User: A tyrosine on my target, a DUF86 domain-containing protein from Cyanophyceae, lies against a helix of a 74-residue minibinder. What surrounds it?

Target: MKRSLKDSLRDILKYATIIQEQTMNLSFEEFEENEERILSVMMSFAIIGEASKNIPDEFRCLYPQMEWRKMTGMRDKIVHDYSQVRLITLWNTSQENIPSLIVKMQAIITSLE

Starting binder: SREERIFEIAKKAGDKFVEIADKNGYDTEEEQYVLLAELLREAFPQLAKKDQLEFLRILVFLWLKWYFKKLKKQ

Predicted complex (target, then binder):
């Protein structure tokens, strides 16, 4: 159980880091022209959302500053309504939310060591 | 129609992914990404540039349906 929690937290950090690496120092136009980056980013968001759903509610309540619902919401769109997945939404999330997610997740993982 | 053609190309790639991944035991997301990227590169010459994003959306959707079925079997 504790290993499963830590694994989920590490997955969120890992795939958020991949999203940042795939989108940093790009314009939106450069992002939308690179279909392999888009593939990587979409897969990473789906994995992050699934990992977030696997974290117990008790733990998530300890960290209300984390955007838990945004993580699960992006995964839910990909699973249930892929035609509504817009590149600009992926881009804005990667630019606006991912850097702080990495910092916050790193801090949480460090506190559990 | 254009939409039907895009879906047919994406379905072929998705079916190929499922066959290869199930047979070879591609259990890591890194292995799955590599295979999807190869299938994406194979398909892109068949698609106008403007259609490639829709293909990609369908491919990721098909991957994700397979991925969740794989998780639920555990």
């Amino acid at each position: 159980m504790k290993r499963s929690l830590k694994d989920s937290l590490r997955d969120i950090l890992k795939y958020a880091t991949i999203i940042q690496e795939q989108t940093m120092n790009l314009s939106f136009e450069e992002f939308e022209e690179n279909e392999e980056r888009i593939l990587s980013v979409m897969m990473s968001f789906a994995i992050i959302g699934e990992a977030s759903k696997n974290i117990p509610d008790e733990f998530r309540c300890l960290y209300p500053q984390m955007e838990w619902r945004k993580m699960t919401g992006m995964r839910d769109k990909i699973v249930h309504d892929y035609s509504q997945v817009r590149l600009i939404t992926l881009w804005n999330t990667s630019q606006e939310n991912i850097p702080s997610l990495i910092v916050k997740m790193q801090a949480i993982i460090t506190s559990l060591e | 129609s254009r939409e039907e053609r895009i879906f047919e190309i994406a379905k072929k790639a998705g079916d190929k992914f499922v066959e290869i991944a199930d047979k070879n035991g591609y259990d890591t997301e890194e292995e799955q990404y590599v295979l999807l990227a190869e299938l994406l590169r194979e398909a892109f010459p068949q698609l106008a540039k403007k259609d490639q994003l829709e293909f990609l959306r369908i491919l990721v959707f098909l991957w994700l349906k397979w991925y969740f079925k794989k998780l639920k079997k555990q």

Expert: That is target Tyr82. Nearby, the target offers a hydrophobic patch including Leu39, Met42, Met43 and Ile47, bordered by acidic Glu35, Glu36 and Glu50. Binder helices 2 and 3 cover this surface. All structures and outcomes here are computed, and none is confirmed by experiment. Each round is compared with the parent, the best design so far.

User: What does Gln32Met do in binder helix 2?

Expert: It ranks far worse. Gln32 only grazes target Met43, and the variant cannot be placed reliably on the target, so contacts do not explain the drop.

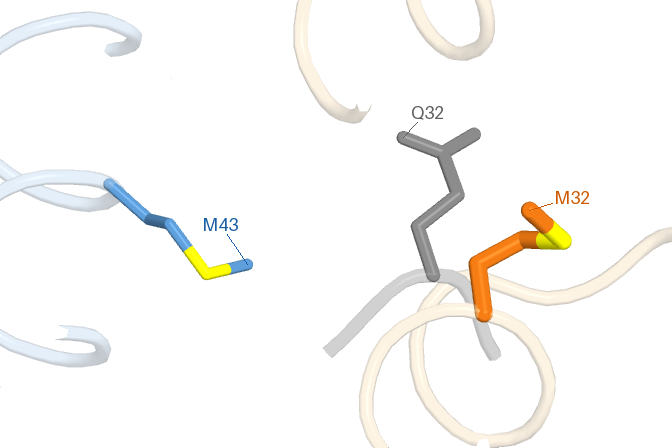
Gln32Met beside target Met43, with the old side chain gray, the new one orange and the target's residues blue. Dashes in these pictures mark polar contacts in a single prediction; the description keeps to bonds found in a majority of the models.

User: And Phe44Tyr with Trp63Ile?

Expert: The pair gives a far poorer predicted binder, with no dependable placement. In the parent, Phe44 rests against target Glu35, and Trp63 covers target Met43 and Ile47. Shrinking that hydrophobic cover may hurt, but neither change is isolated.

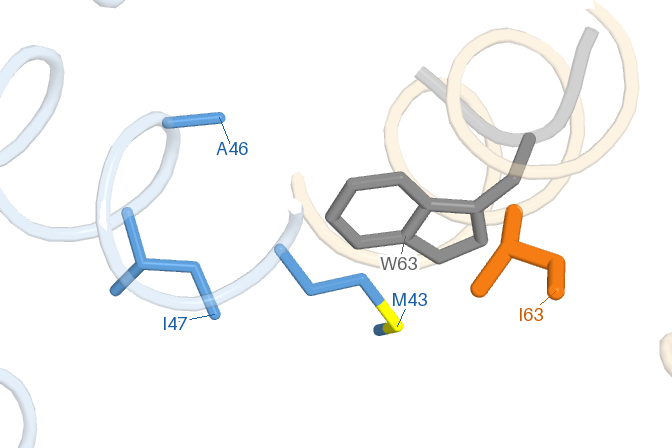
Trp63Ile with target Met43, Ala46 and Ile47.

User: What about Arg57Lys in helix 3?

Expert: This ranks far better and becomes the parent. Lysine keeps arginine's packing against target Tyr82 and its hydrogen bond to the target Val85 backbone, and adds packing against that valine. Its slimmer tip may fit more easily in this design.

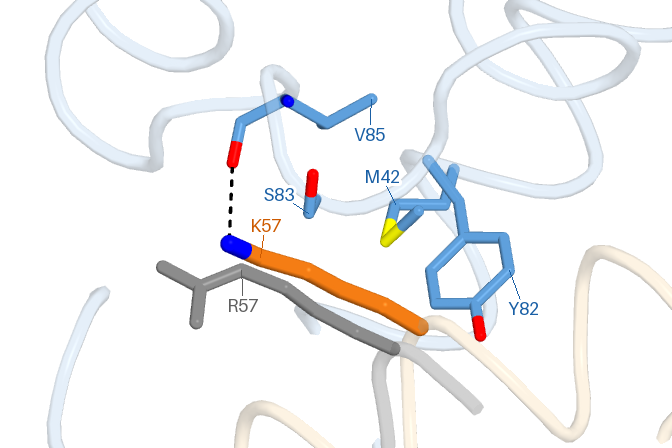
Arg57Lys with target Tyr82, Ser83 and Val85.

User: Next door, Ile58Phe?

Expert: It is computed to be strongly unfavorable. Both side chains touch target Tyr82, and binder Gln74 gains a backbone hydrogen bond to target Met1. The ring may be too bulky, though the contacts show no clear cause.

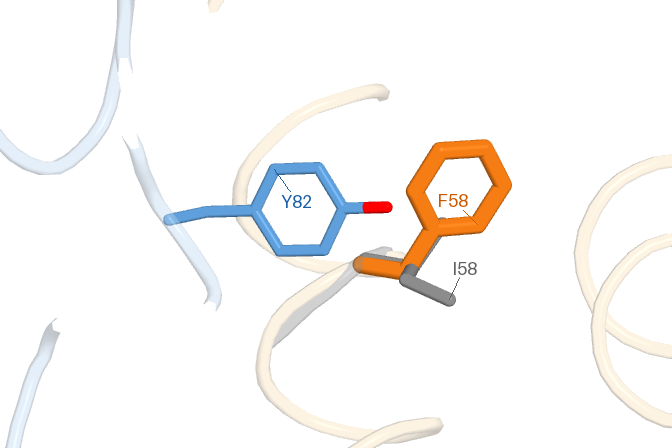
Ile58Phe beside target Tyr82.

User: How does Glu29Pro with Lys57Arg fare?

Expert: It ranks about level, so the parent stays. Pro29 still meets target Tyr15 and Ile47, while binder Glu30 takes over the hydrogen bond to that tyrosine. Arg57 bonds to the backbone of target Tyr82 and Val85. Arginine is thus tolerated in this combination, which cautions against a simple size rule.

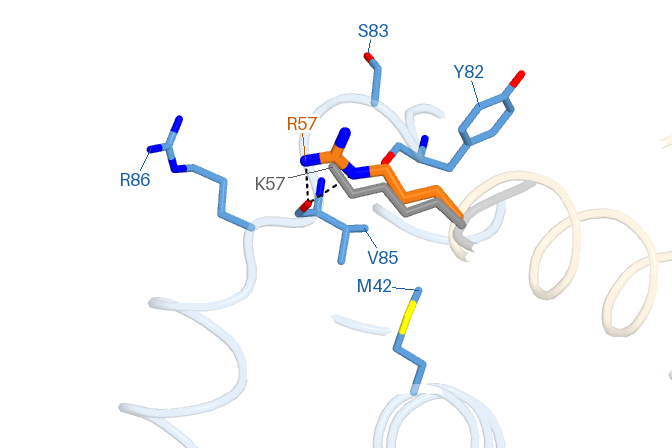
Lys57Arg with target Tyr82, Ser83 and Val85.

User: What happens with Gln52Arg?

Expert: The result is a better predicted binder, and it carries forward. In helix 3, Gln52 hardly reaches target Glu35, whereas arginine lies against it. A longer, positive side chain plausibly suits this acidic edge.

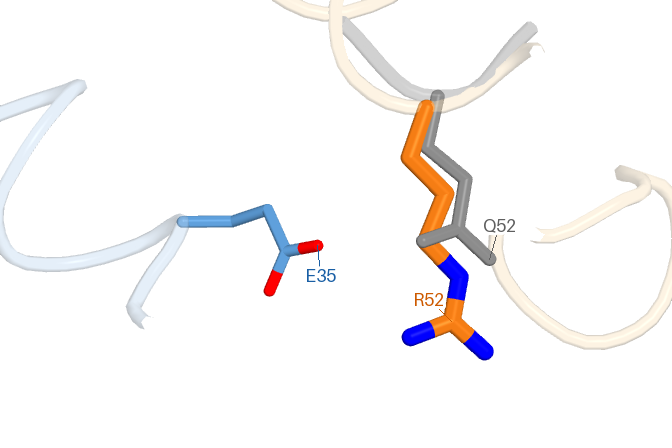
Gln52Arg beside target Glu35.

User: And Phe44Lys together with Phe68Gln?

Expert: The pair is computed to be favorable, and both join the parent. Lys44 replaces ring packing against target Glu35 with a salt bridge. Gln68 gives up phenylalanine's contacts with target Arg75 and Val79 but hydrogen-bonds to target Glu50. Polar partners probably suit these carboxylates, although the credit cannot be divided.

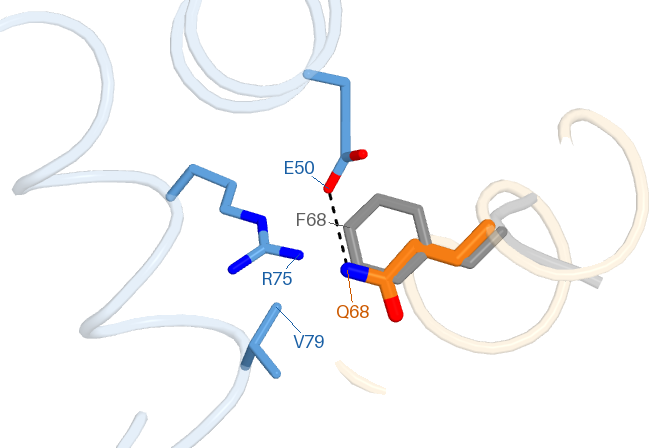
Phe68Gln with target Glu50, Arg75 and Val79.

User: What does Glu29Pro do alone?

Expert: It ranks about the same and is not kept. Proline, like glutamate, rests against target Tyr15 and Ile47, suggesting that the start of helix 2 needs no charge at this position.

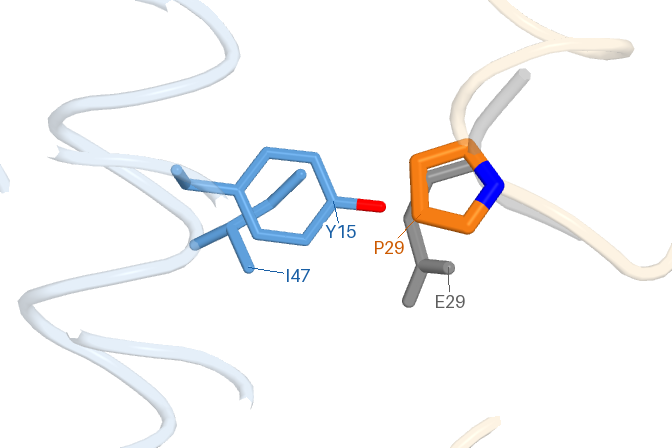
Glu29Pro with target Tyr15 and Ile47.

User: How about Gln32Glu plus Lys73Glu?

Expert: This round is computed to be neutral, leaving the parent in place. Glu32 skims target Met43 as glutamine does, and binder position 73 has no lasting target contact with either charge.

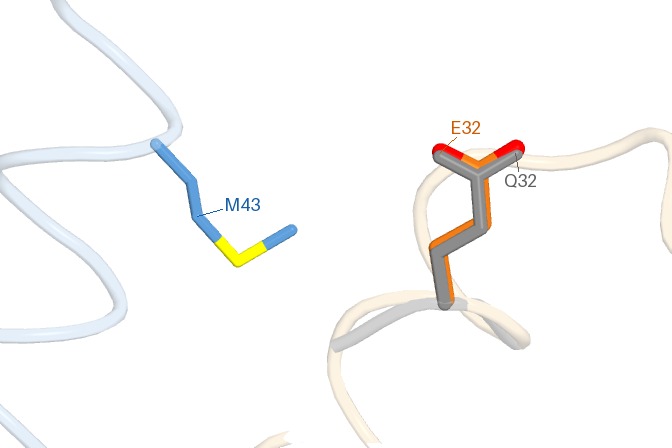
Gln32Glu beside target Met43.

User: Glu29Tyr with Lys44Arg?

Expert: They give a comparable predicted binder and are not adopted. Tyr29 keeps target Tyr15, trades target Ile47 for Ile18 and Met43, and hydrogen-bonds to target Ser40. Arg44 preserves the salt bridge to target Glu35, so either positive residue appears to serve.

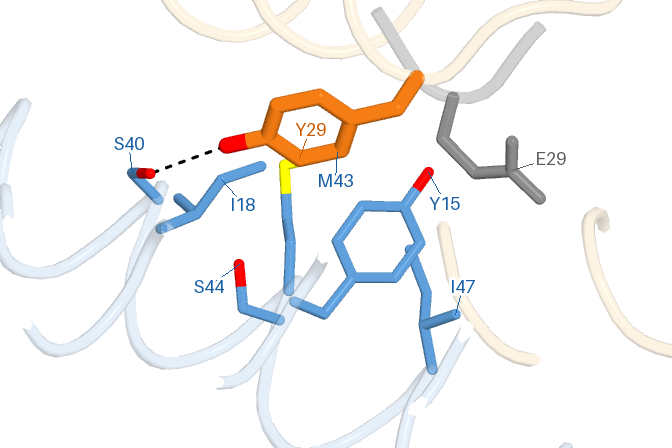
Glu29Tyr with target Tyr15, Ile18, Ser40 and Met43.

User: What does Lys49His do in helix 3?

Expert: The ranking hardly moves. Lys49 only brushes target Glu33 and Glu35 in this parent. Histidine forms a hydrogen bond to the former, without evident benefit.

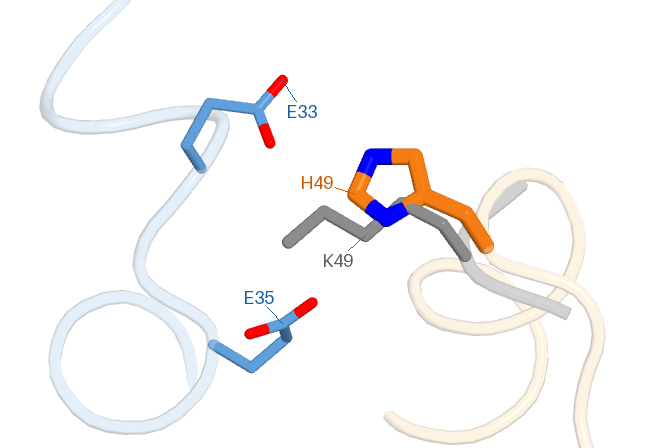
Lys49His with target Glu33 and Glu35.

User: And Lys49Ala?

Expert: That is also computed to be neutral, so Lys49 stays. Alanine loses even lysine's glancing contacts, suggesting this position contributes little here.

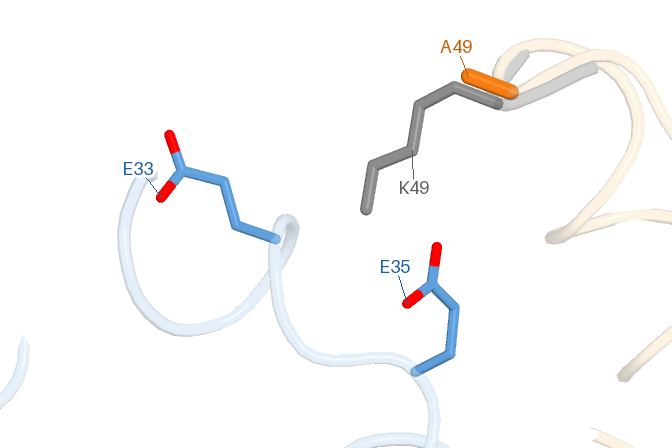
Lys49Ala with target Glu33 and Glu35.

User: What about Glu30Phe in helix 2?

Expert: It ranks level with the parent, which is retained. The salt bridge to target Lys14 disappears and phenylalanine finds no stable partner. Binder Glu29 gains a hydrogen bond to target Tyr15, which might compensate.

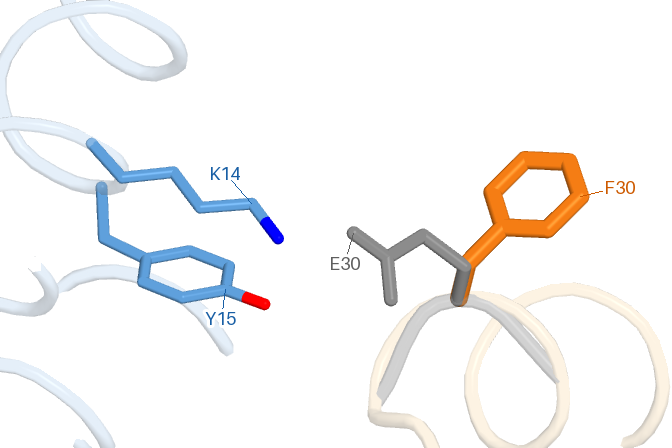
Glu30Phe with target Lys14 and Tyr15.

User: How does Lys65His do?

Expert: It makes a similar predicted binder and is set aside. From helix 3, lysine scarcely reaches target Val79 and histidine makes no consistent contact, so little seems at stake.

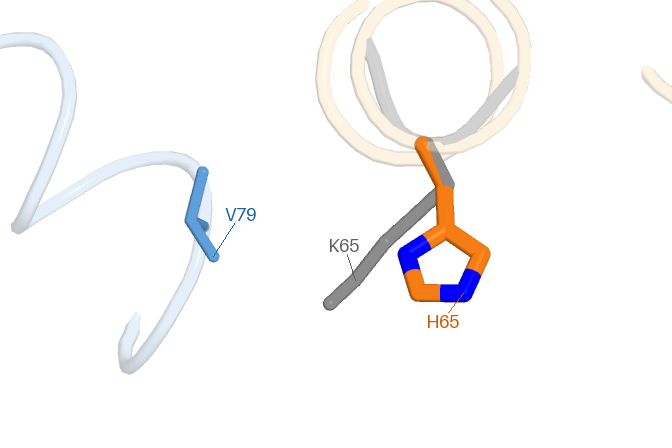
Lys65His beside target Val79.

User: Phe7Ile combined with Glu30Tyr?

Expert: Together they are computed to be neutral, and neither is kept. Ile7, in helix 1, loses a faint contact with target Tyr82. Tyr30 forfeits the bridge to target Lys14, which again looks dispensable.

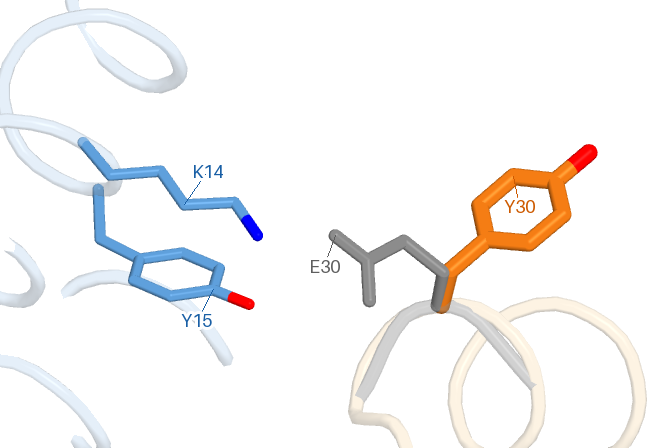
Glu30Tyr with target Lys14 and Tyr15.

User: What does Gln68Glu do?

Expert: It ranks about equal, so glutamine remains. The hydrogen bond to target Glu50 gives way to neighboring negative charges, while a salt bridge forms with target Arg75. Repulsion and attraction may cancel.

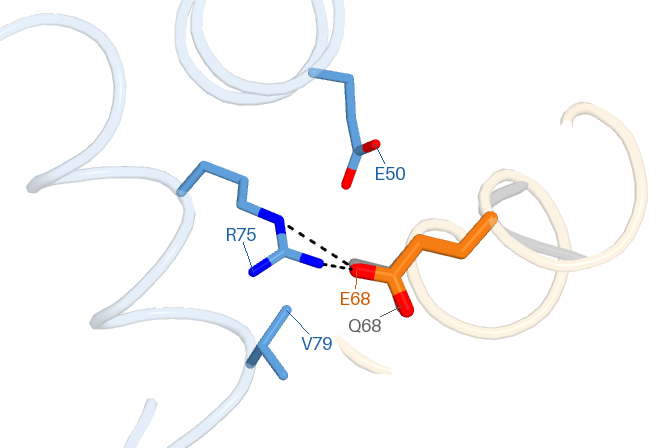
Gln68Glu with target Glu50, Arg75 and Val79.

User: And Leu56Trp with Leu71Trp, both in helix 3?

Expert: The pair ranks worse and is dropped. Trp56 keeps leucine's contacts with target Glu35 and Ile38 but loses target Leu39, and Trp71 loses the packing against target Glu50. The large rings may fit poorly, though either change could be responsible.

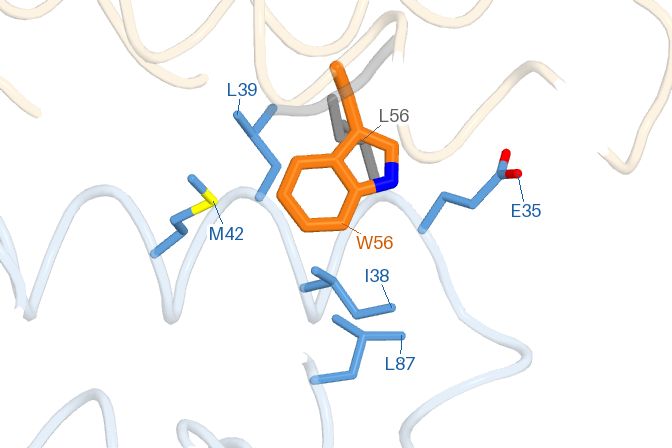
Leu56Trp with target Glu35, Ile38 and Leu39.

User: Which design ranks best overall?

Expert: The one carrying Phe44Lys, Gln52Arg, Arg57Lys and Phe68Gln. It ranks far better than the start, and its interface is predicted with confidence.

Final binder: SREERIFEIAKKAGDKFVEIADKNGYDTEEEQYVLLAELLREAKPQLAKKDRLEFLKILVFLWLKWYQKKLKKQ

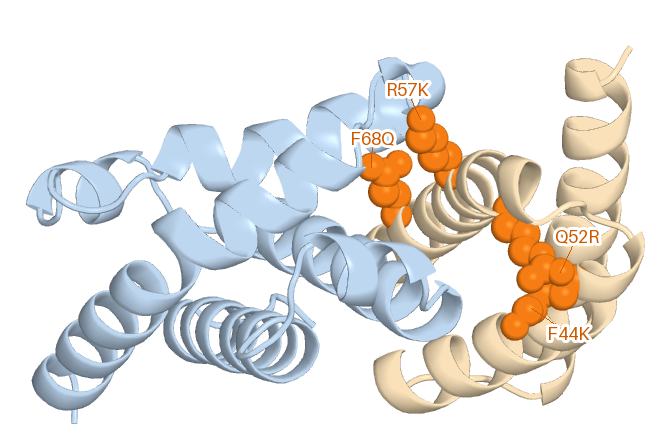
The final complex, with the target pale blue, the binder pale orange and side chains that differ from the start as orange spheres.

User: So what does this target want from a binder?

Expert: The predictions favor a hydrophobic center with polar edges. Binder Tyr33, Leu36, Leu56, Val60, Trp63 and Leu64 cover the patch around target Leu39, Met42 and Met43, while binder Ile58 and Phe61 meet target Tyr82. Most of that center is inferred from contacts alone.

At the edges, they favor positive side chains at binder positions 44 and 52, facing target Glu35, and a polar one at 68, near target Glu50, though the gains at 44 and 68 are seen only together. Lysine at binder position 57, beside target Tyr82 and Val85, gives the largest predicted gain, even though arginine ties when accompanied by Pro29. Binder positions 29, 30, 49 and 65 tolerate the changes tried.

The predictions argue against methionine at binder position 32, phenylalanine at 58, Phe44Tyr combined with Trp63Ile, and paired tryptophans at 56 and 71.